# Refining a nanobody against ribosomal protein bL17

The binder covers a mostly helical surface on the large ribosomal subunit protein bL17 of Caldicellulosiruptor saccharolyticus, where leucines and aromatic rings lie among charged side chains.

Target sequence: MNKLRKLKRDTDHRQALMRNLATSLFKHGRIMTTEAKAKDLRRVAEKLITIAKKGDLASYRRVLGYLYEEDVAYDLFQKIAPRYQGRNGGYTRIIKVGPRKGDGAMMVYIELV

Starting nanobody: QLQLQESGPGLVKPSETLSLTCTVSGGSISFGGSIWGWIRQPPGKGLEWIGDILYGMNPSYNPSLENRVTISVDTSKNQFSLKLSSVTAADTAVYYCARPNPSSRSNIEGYVRGQGTLVTVSS

Structure prediction before any mutation:
Amino acid sequence: MNKLRKLKRDTDHRQALMRNLATSLFKHGRIMTTEAKAKDLRRVAEKLITIAKKGDLASYRRVLGYLYEEDVAYDLFQKIAPRYQGRNGGYTRIIKVGPRKGDGAMMVYIELV
Amino acid sequence: QLQLQESGPGLVKPSETLSLTCTVSGGSISFGGSIWGWIRQPPGKGLEWIGDILYGMNPSYNPSLENRVTISVDTSKNQFSLKLSSVTAADTAVYYCARPNPSSRSNIEGYVRGQGTLVTVSS
């Protein structure tokens, strides 16, 4: 595989990870992950909330195209996003837990405010 | 197993209204948060998105068609329909009813589609 194909493949894997994490966050309201992943996820999750706040079908299609579970996308649109109509950003918080066994990666919770 | 089936006339005269119905089986159009839509493929061209509907919300239409298109739902028959008014020869295409694929929802090529029905606009 040439260098350009490898870079695209690695980007696709990273996008799949973010899609999974975002789906889990909105499904459960709180997840535990590494701090590095949580910082990336925060940008994605807050962007999805901003999109869902628009409340129209075009916005729903965008959210639905990102998340893996249809009922989670619907809940984001109908239940979660409306809670933030009076707020611009700051929809998530990151809470440090501690280093993971093995590699010592800093583990955190990321949760909806 | 979710299945979609298009039905309607295969020949429409210019200036008249193209009318198609999609019958959904193996799932409900009134439950969950599923989007249902119409796409078409003119001869020798790529797929073109016509519009989508989520039960209980206003439809979303391709801006190039929005003045002529209406999508509606009949939950009692588990069907949704397409009306495209004032047709011309440029509206000749294979028409598909469709639903976003849960795994690839950002791309109309990834939609779960019916078999397709050719509609020819001709005198």
């Amino acid at each position: 595989m040439n260098k350009l194909r490898k870079l695209k493949r690695d980007t696709d894997h990273r996008q799949a990870l973010m899609r999974n994490l975002a789906t889990s966050l909105f499904k459960h309201g709180r997840i535990m992950t590494t701090e590095a992943k949580a910082k990336d996820l925060r940008r994605v999750a807050e962007k999805l909330i901003t999109i869902a706040k628009k409340g129209d079908l075009a916005s729903y299609r965008r959210v639905l195209g990102y998340l893996y579970e249809e009922d989670v996308a619907y809940d984001l649109f109908q239940k979660i996003a409306p809670r933030y109509q009076g707020r611009n950003g700051g929809y998530t918080r990151i809470i440090k837990v501690g280093p993971r066994k093995g590699d010592g990666a800093m583990m955190v919770y990321i949760e909806l405010v | 197993q979710l299945q979609l089936q298009e039905s309607g006339p295969g020949l429409v005269k210019p200036s008249e209204t193209l009318s198609l119905t999609c019958t959904v089986s193996g799932g409900s159009i009134s439950f969950g948060g599923s989007i249902w839509g119409w796409i078409r493929q003119p001869p020798g061209k790529g797929l073109e998105w016509i519009g989508d509907i989520l039960y209980g919300m206003n439809p979303s239409y391709n801006p190039s068609l929005e003045n002529r298109v209406t999508i509606s739902v009949d939950t009692s028959k588990n069907q949704f329909s397409l009306k495209l008014s004032s047709v011309t020869a440029a509206d000749t295409a294979v028409y598909y009813c469709a639903r976003p694929n849960p795994s690839s929802r950002s791309n109309i090529e990834g939609y779960v589609r019916g078999q397709g029905t050719l509609v020819t606009v001709s005198s």

Numbering is sequential along each chain and follows no antibody scheme. All structures, and all verdicts on binding, are computed rather than measured. Each step makes replacements in the reference, the best binder so far, within its binding loops CDR1, CDR2 and CDR3.

## Step 1: Position 57

The first replacement is methionine 57 to isoleucine in CDR2, where the methionine rests against target Asp56. This binder should hold the target about as avidly as the reference, which stays.

Ile57 also reaches target Leu57, while binder Trp49 leaves target Arg61. The small gains and losses may cancel.

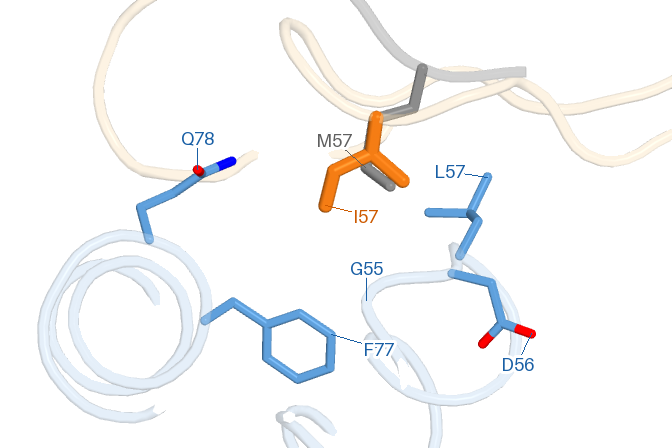
Methionine 57 (gray) to isoleucine (orange), with target Asp56, Leu57 and Phe77 in blue. Dashes in these pictures mark polar contacts in a single prediction; a bond that most other predictions lack is treated as absent in the text.

## Step 2: Position 60

Next is serine 60 to aspartate in CDR2. The serine touches target Leu57 and hydrogen-bonds to target Arg61. With this replacement, the target is predicted to be held more tightly, so it is kept.

Asp60 forms a salt bridge with target Arg61 and adds contact with target Ala58, while CDR3 gains contacts with target Leu64 and Tyr68. Turning a neutral hydrogen bond into a charge pair probably explains the gain.

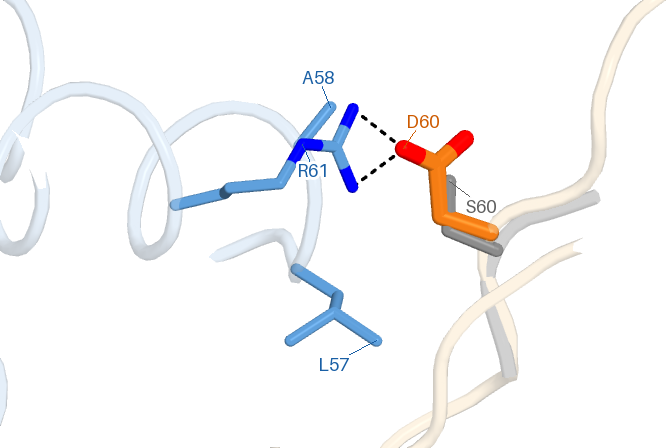
Serine 60 to aspartate, beside target Leu57, Ala58 and Arg61.

## Step 3: Positions 32, 35, 57 and 58

CDR1 takes glycine 32 to arginine and isoleucine 35 to methionine; CDR2 takes methionine 57 to leucine and asparagine 58 to arginine. On the target, the glycine grazes Tyr74, the isoleucine covers Leu57, Tyr60, Arg61 and Leu64, the methionine meets Asp56, Leu57 and Phe77, and the asparagine brushes Leu57. Predicted binding goes up, and all four carry forward.

The binder shifts, giving up two CDR1 hydrogen bonds. Arg32 pairs with target Asp71 and Asp75, and Arg58 pairs with target Asp56 while hydrogen-bonding to the surrounding backbone. Binder Met35 and Leu57 both lie against target Tyr60. The new salt bridges plausibly help, though no replacement is tested alone.

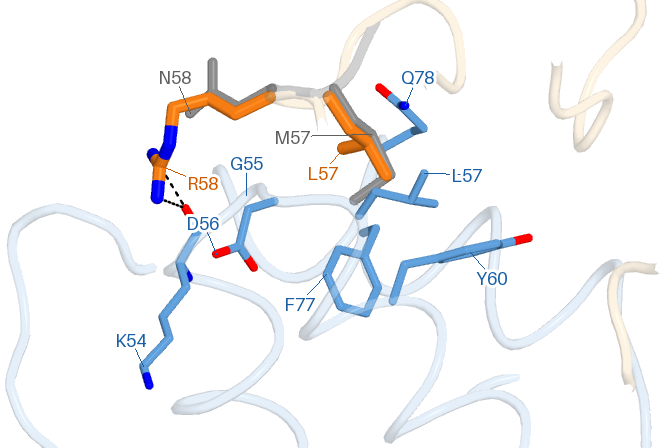
Methionine 57 to leucine and asparagine 58 to arginine near target Gly55, Asp56 and Tyr60, with the old binder laid onto the new pose.

## Step 4: Position 52

Aspartate 52 to methionine changes a CDR2 residue that forms a salt bridge with target Arg61. The prediction is a large regression from the reference, which stands.

No reliable bound arrangement emerges. Methionine cannot balance arginine's charge, suggesting that this pair anchors the interface.

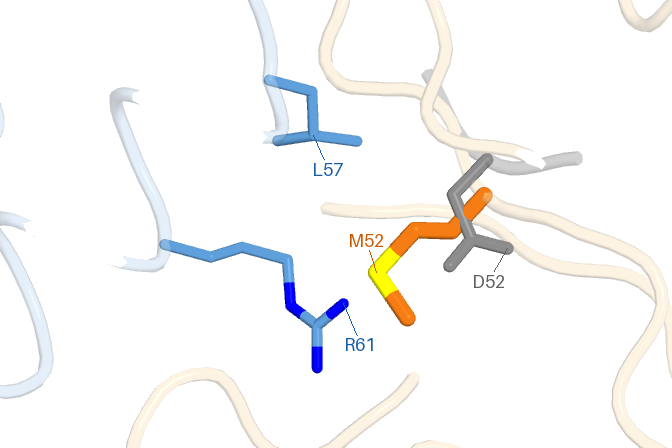
Aspartate 52 to methionine, with target Leu57 and Arg61.

## Step 5: Position 100

Proline 100 to aspartate alters a CDR3 residue that skims target Arg61. This binder should bind less avidly than the reference and is dropped.

Asp100 does pair with target Arg61, but binder Arg105 now sits near that same positive charge. Repulsion, or the cost of stripping water from another acid, may outweigh the new bridge.

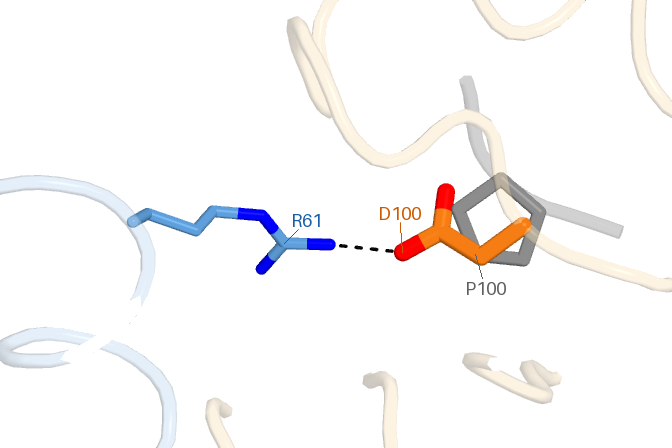
Proline 100 to aspartate, beside target Arg61.

## Step 6: Positions 32, 57 and 111

This step combines arginine 32 to tryptophan, leucine 57 to aspartate and, in CDR3, tyrosine 111 to proline. The arginine bridges target Asp71 and Asp75, the leucine meets target Gly55, Asp56, Tyr60 and Phe77, and the tyrosine grazes target Arg61. Were these adopted, the modelled grip would be far weaker, so the reference stays.

The binder cannot be placed with confidence. Lost salt bridges and an acid facing target Asp56 are both plausible causes.

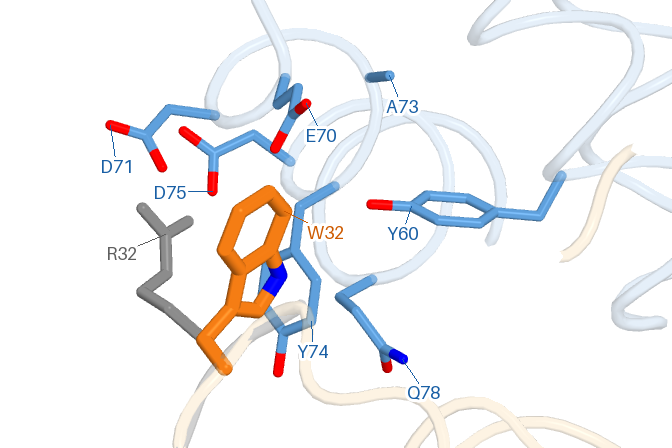
Arginine 32 to tryptophan near target Asp71, Tyr74 and Asp75, with the variant laid onto the earlier pose.

## Step 7: Positions 33, 52 and 111

The replacements are glycine 33 to asparagine, aspartate 52 to glutamate and tyrosine 111 to phenylalanine. The CDR1 glycine brushes target Tyr60 and Tyr74; the aspartate pairs with target Arg61, which the tyrosine skims. Predicted binding falls sharply, and none is kept.

The docking is uncertain. Glutamate preserves the charge, but its extra length may fit poorly; the other replacements could equally be responsible.

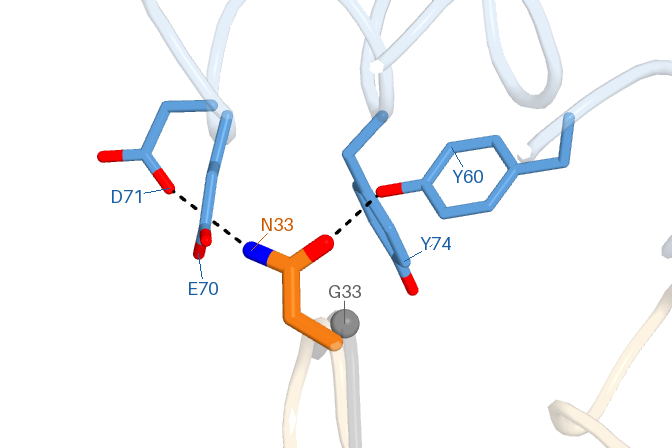
Glycine 33 to asparagine, with target Tyr60, Glu70, Asp71 and Tyr74.

## Step 8: Position 53

Isoleucine 53 to histidine affects a CDR2 residue in marginal contact with target Leu57. The computed result is a steep regression, leaving the reference unchanged.

His53 makes the same faint contact, and binder Met35 loses touch with target Arg61. These contacts hardly explain the drop; perhaps isoleucine supports the loop's shape.

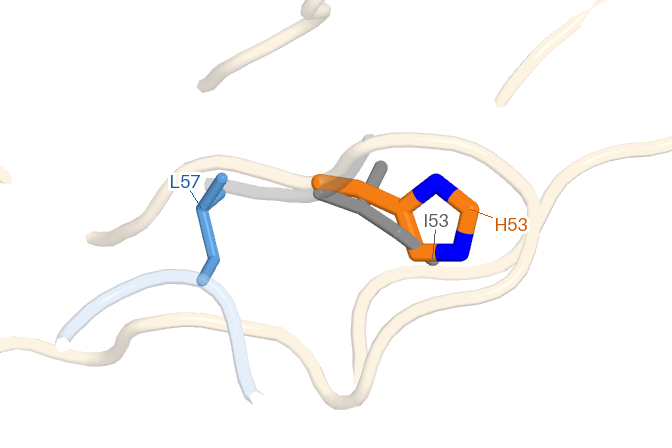
Isoleucine 53 to histidine, near target Leu57.

## Step 9: Positions 33, 55 and 58

Here come glycine 33 to glutamine, tyrosine 55 to threonine and arginine 58 to threonine. The glycine grazes target Tyr60 and Tyr74, the tyrosine brushes target Gln78, and the arginine holds target Asp56 and nearby backbone. The variant should bind about as avidly as the reference, which is retained.

Gln33 meets target Asp71 and Tyr74, and the Thr55 backbone hydrogen-bonds to target Gln78. Thr58 keeps the backbone-to-backbone bonds. The additions may offset lost salt bridges to target Asp56 and Asp71.

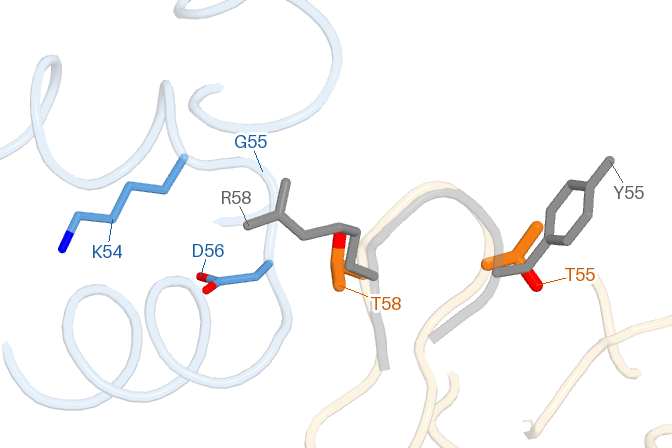
Arginine 58 to threonine and tyrosine 55 to threonine, with target Lys54, Gly55 and Asp56.

## Step 10: Positions 31, 35, 58 and 60

This step takes phenylalanine 31 to glycine, methionine 35 to phenylalanine, arginine 58 to lysine and aspartate 60 to asparagine. Binder Phe31 has no lasting target contact, Met35 covers target Leu57, Tyr60 and Arg61, and the charged two pair with target Asp56 and Arg61, respectively. The target is expected to be held far more weakly, so the set is discarded.

The binder moves: Phe35 and Asn60 meet target Asp56, Lys58 disengages, and both salt bridges to target Arg61 vanish. That loss probably contributes.

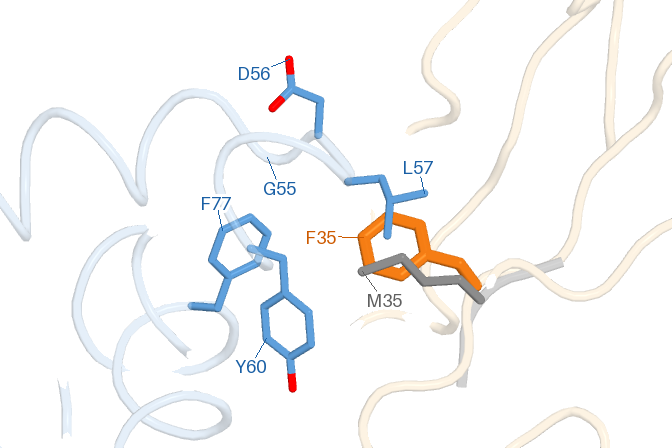
Methionine 35 to phenylalanine near target Asp56, Leu57 and Tyr60, with the old binder laid onto the new pose.

## Step 11: Positions 32, 53, 57 and 103

Arginine 32 to lysine joins isoleucine 53 to phenylalanine, leucine 57 to valine and serine 103 to histidine. The arginine bridges target Asp71 and Asp75, the isoleucine skims target Leu57, the leucine lies against target Tyr60 and Phe77, and the CDR3 serine lacks a steady partner. Modelled binding drops steeply, and the reference stands.

No convincing complex forms. Even similar side chains differ in reach and branching, which may matter here, but the cause cannot be isolated.

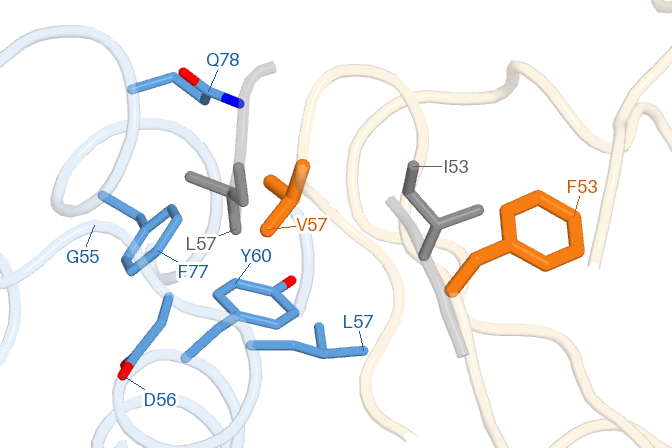
Leucine 57 to valine and isoleucine 53 to phenylalanine, with target Leu57, Tyr60 and Phe77.

## Step 12: Positions 33, 57 and 58

Next are glycine 33 to tryptophan, leucine 57 to serine and arginine 58 to asparagine. The glycine brushes target Tyr60 and Tyr74, while the other two hold the target loop around Asp56. The prediction is a major regression, and nothing carries forward.

With no dependable placement, lost packing, a lost charge and tryptophan's bulk all remain possible explanations.

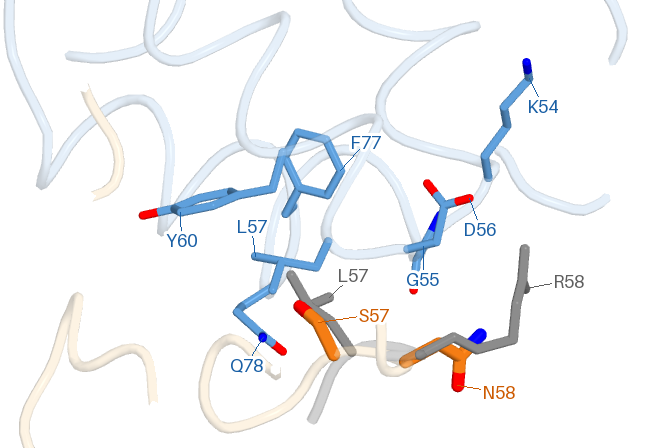
Leucine 57 to serine and arginine 58 to asparagine near target Asp56 and Phe77, with the variant laid onto the earlier pose.

## Step 13: Positions 55, 100 and 103

The replacements are tyrosine 55 to valine, proline 100 to alanine and serine 103 to arginine. The first two graze target Gln78 and Arg61, respectively, and the serine has no stable contact. This binder should bind more avidly than the reference, and it takes over.

Arg103 forms a salt bridge with target Glu70 and hydrogen-bonds to the backbone of target Leu64. The Val55 backbone bonds to target Gln78, while Ala100 stays peripheral. Engaging another acid probably helps, though the credit belongs to the set.

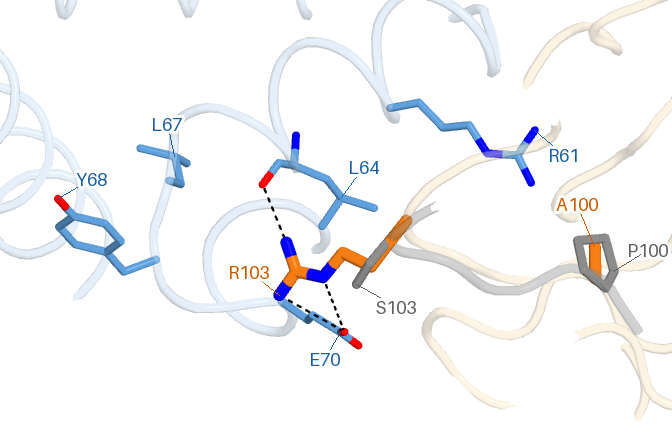
Serine 103 to arginine and proline 100 to alanine, with target Arg61, Leu64 and Glu70.

## Step 14: Position 105

Arginine 105 to tyrosine changes a CDR3 residue that just reaches target Arg61. The target is predicted to be held about equally tightly, so the reference remains.

Tyr105 touches that residue just as lightly, suggesting that this position contributes little.

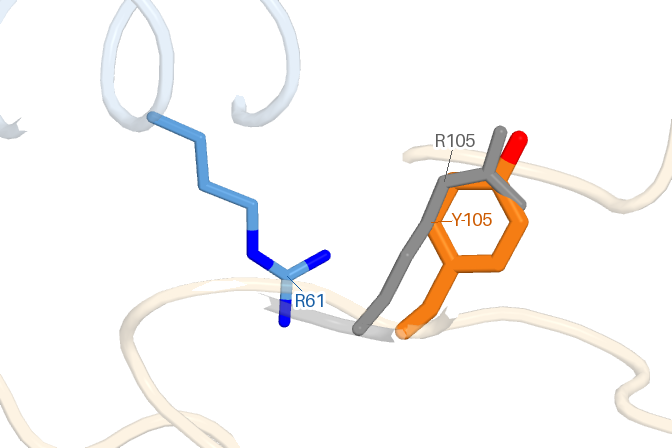
Arginine 105 to tyrosine, near target Arg61.

## Step 15: Positions 33, 60 and 105

Glycine 33 to tyrosine accompanies aspartate 60 to asparagine and arginine 105 to aspartate. The glycine skims target Tyr60 and Tyr74; the aspartate pairs with target Arg61, which the arginine brushes. Computed binding goes far down, and the set is dropped.

The bound position is unresolved. As in step 10, neutralizing binder Asp60 is a suspect, but so is bulk at position 33.

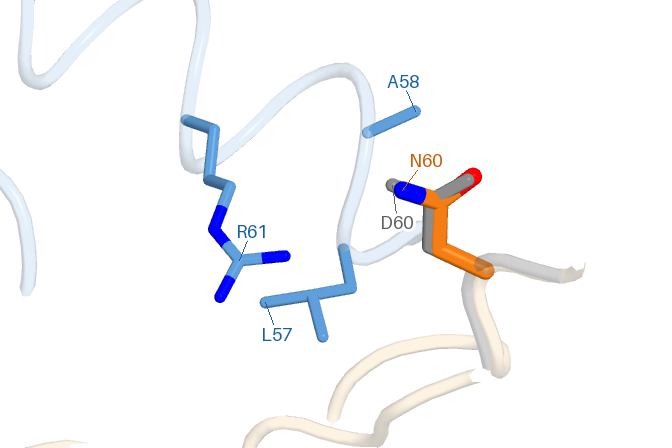
Aspartate 60 to asparagine near target Leu57, Ala58 and Arg61, with the variant laid onto the earlier pose.

## Step 16: Positions 35, 52, 58 and 102

This step takes methionine 35 to glycine, aspartate 52 to glutamate, arginine 58 to lysine and proline 102 to alanine. On the target, the methionine covers Leu57, Tyr60 and Arg61, the aspartate pairs with Arg61, the arginine pairs with Asp56, and the proline grazes Arg61, Leu64 and Glu70. A large regression is predicted, and the reference holds.

Glu52 keeps its salt bridge, and the Ala102 backbone bonds to target Arg61. However, Gly35 loses the packing, Lys58 loses its bridge, and binder Arg32 parts from target Asp75. Those losses likely dominate.

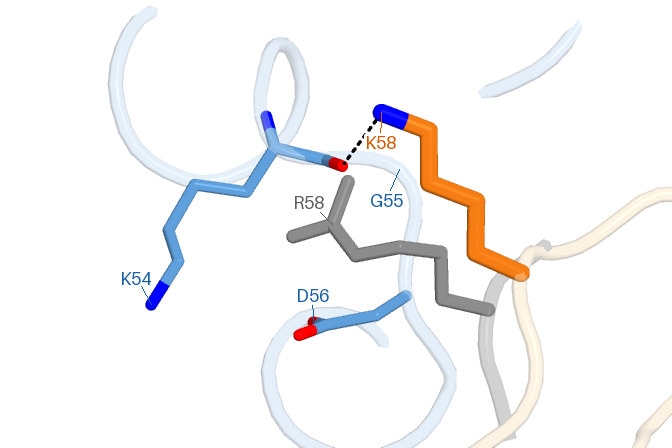
Arginine 58 to lysine, with target Lys54, Gly55 and Asp56.

## What this target wants

The best design comes from step 13 and builds on steps 2 and 3. It is predicted to bind far better than the start, with moderate confidence in the modelled interface.

Final nanobody: QLQLQESGPGLVKPSETLSLTCTVSGGSISFRGSMWGWIRQPPGKGLEWIGDILVGLRPDYNPSLENRVTISVDTSKNQFSLKLSSVTAADTAVYYCARANPRSRSNIEGYVRGQGTLVTVSS

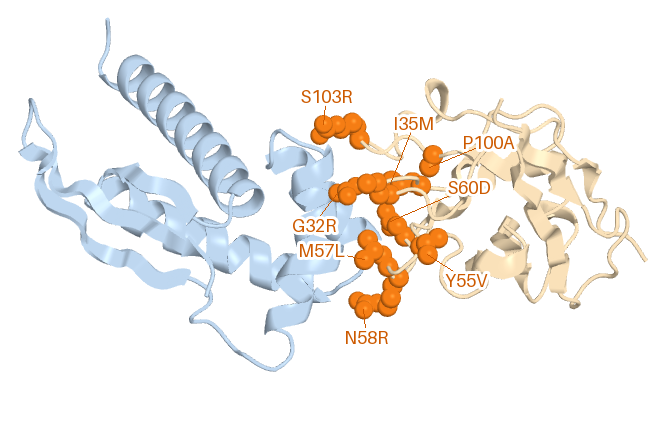
The final complex, with the target pale blue, the binder pale orange and side chains that differ from the start as orange spheres.

The predictions favor matched charges around a nonpolar center. Binder aspartates 52 and 60 share target Arg61, while binder arginines meet target acids: 32 with Asp71 and Asp75, 58 with Asp56, and 103 with Glu70. Position 58 also supplies backbone hydrogen bonds, which threonine can preserve. Between the charges, binder Met35, Leu54 and Leu57 cover target Leu57 and Tyr60.

The predictions disfavor methionine at binder position 52, histidine at 53 and aspartate at 100. Combined replacements argue more tentatively against aromatic bulk at 33, glycine or phenylalanine at 35, small polar or acidic residues at 57, and removing the charge at 60.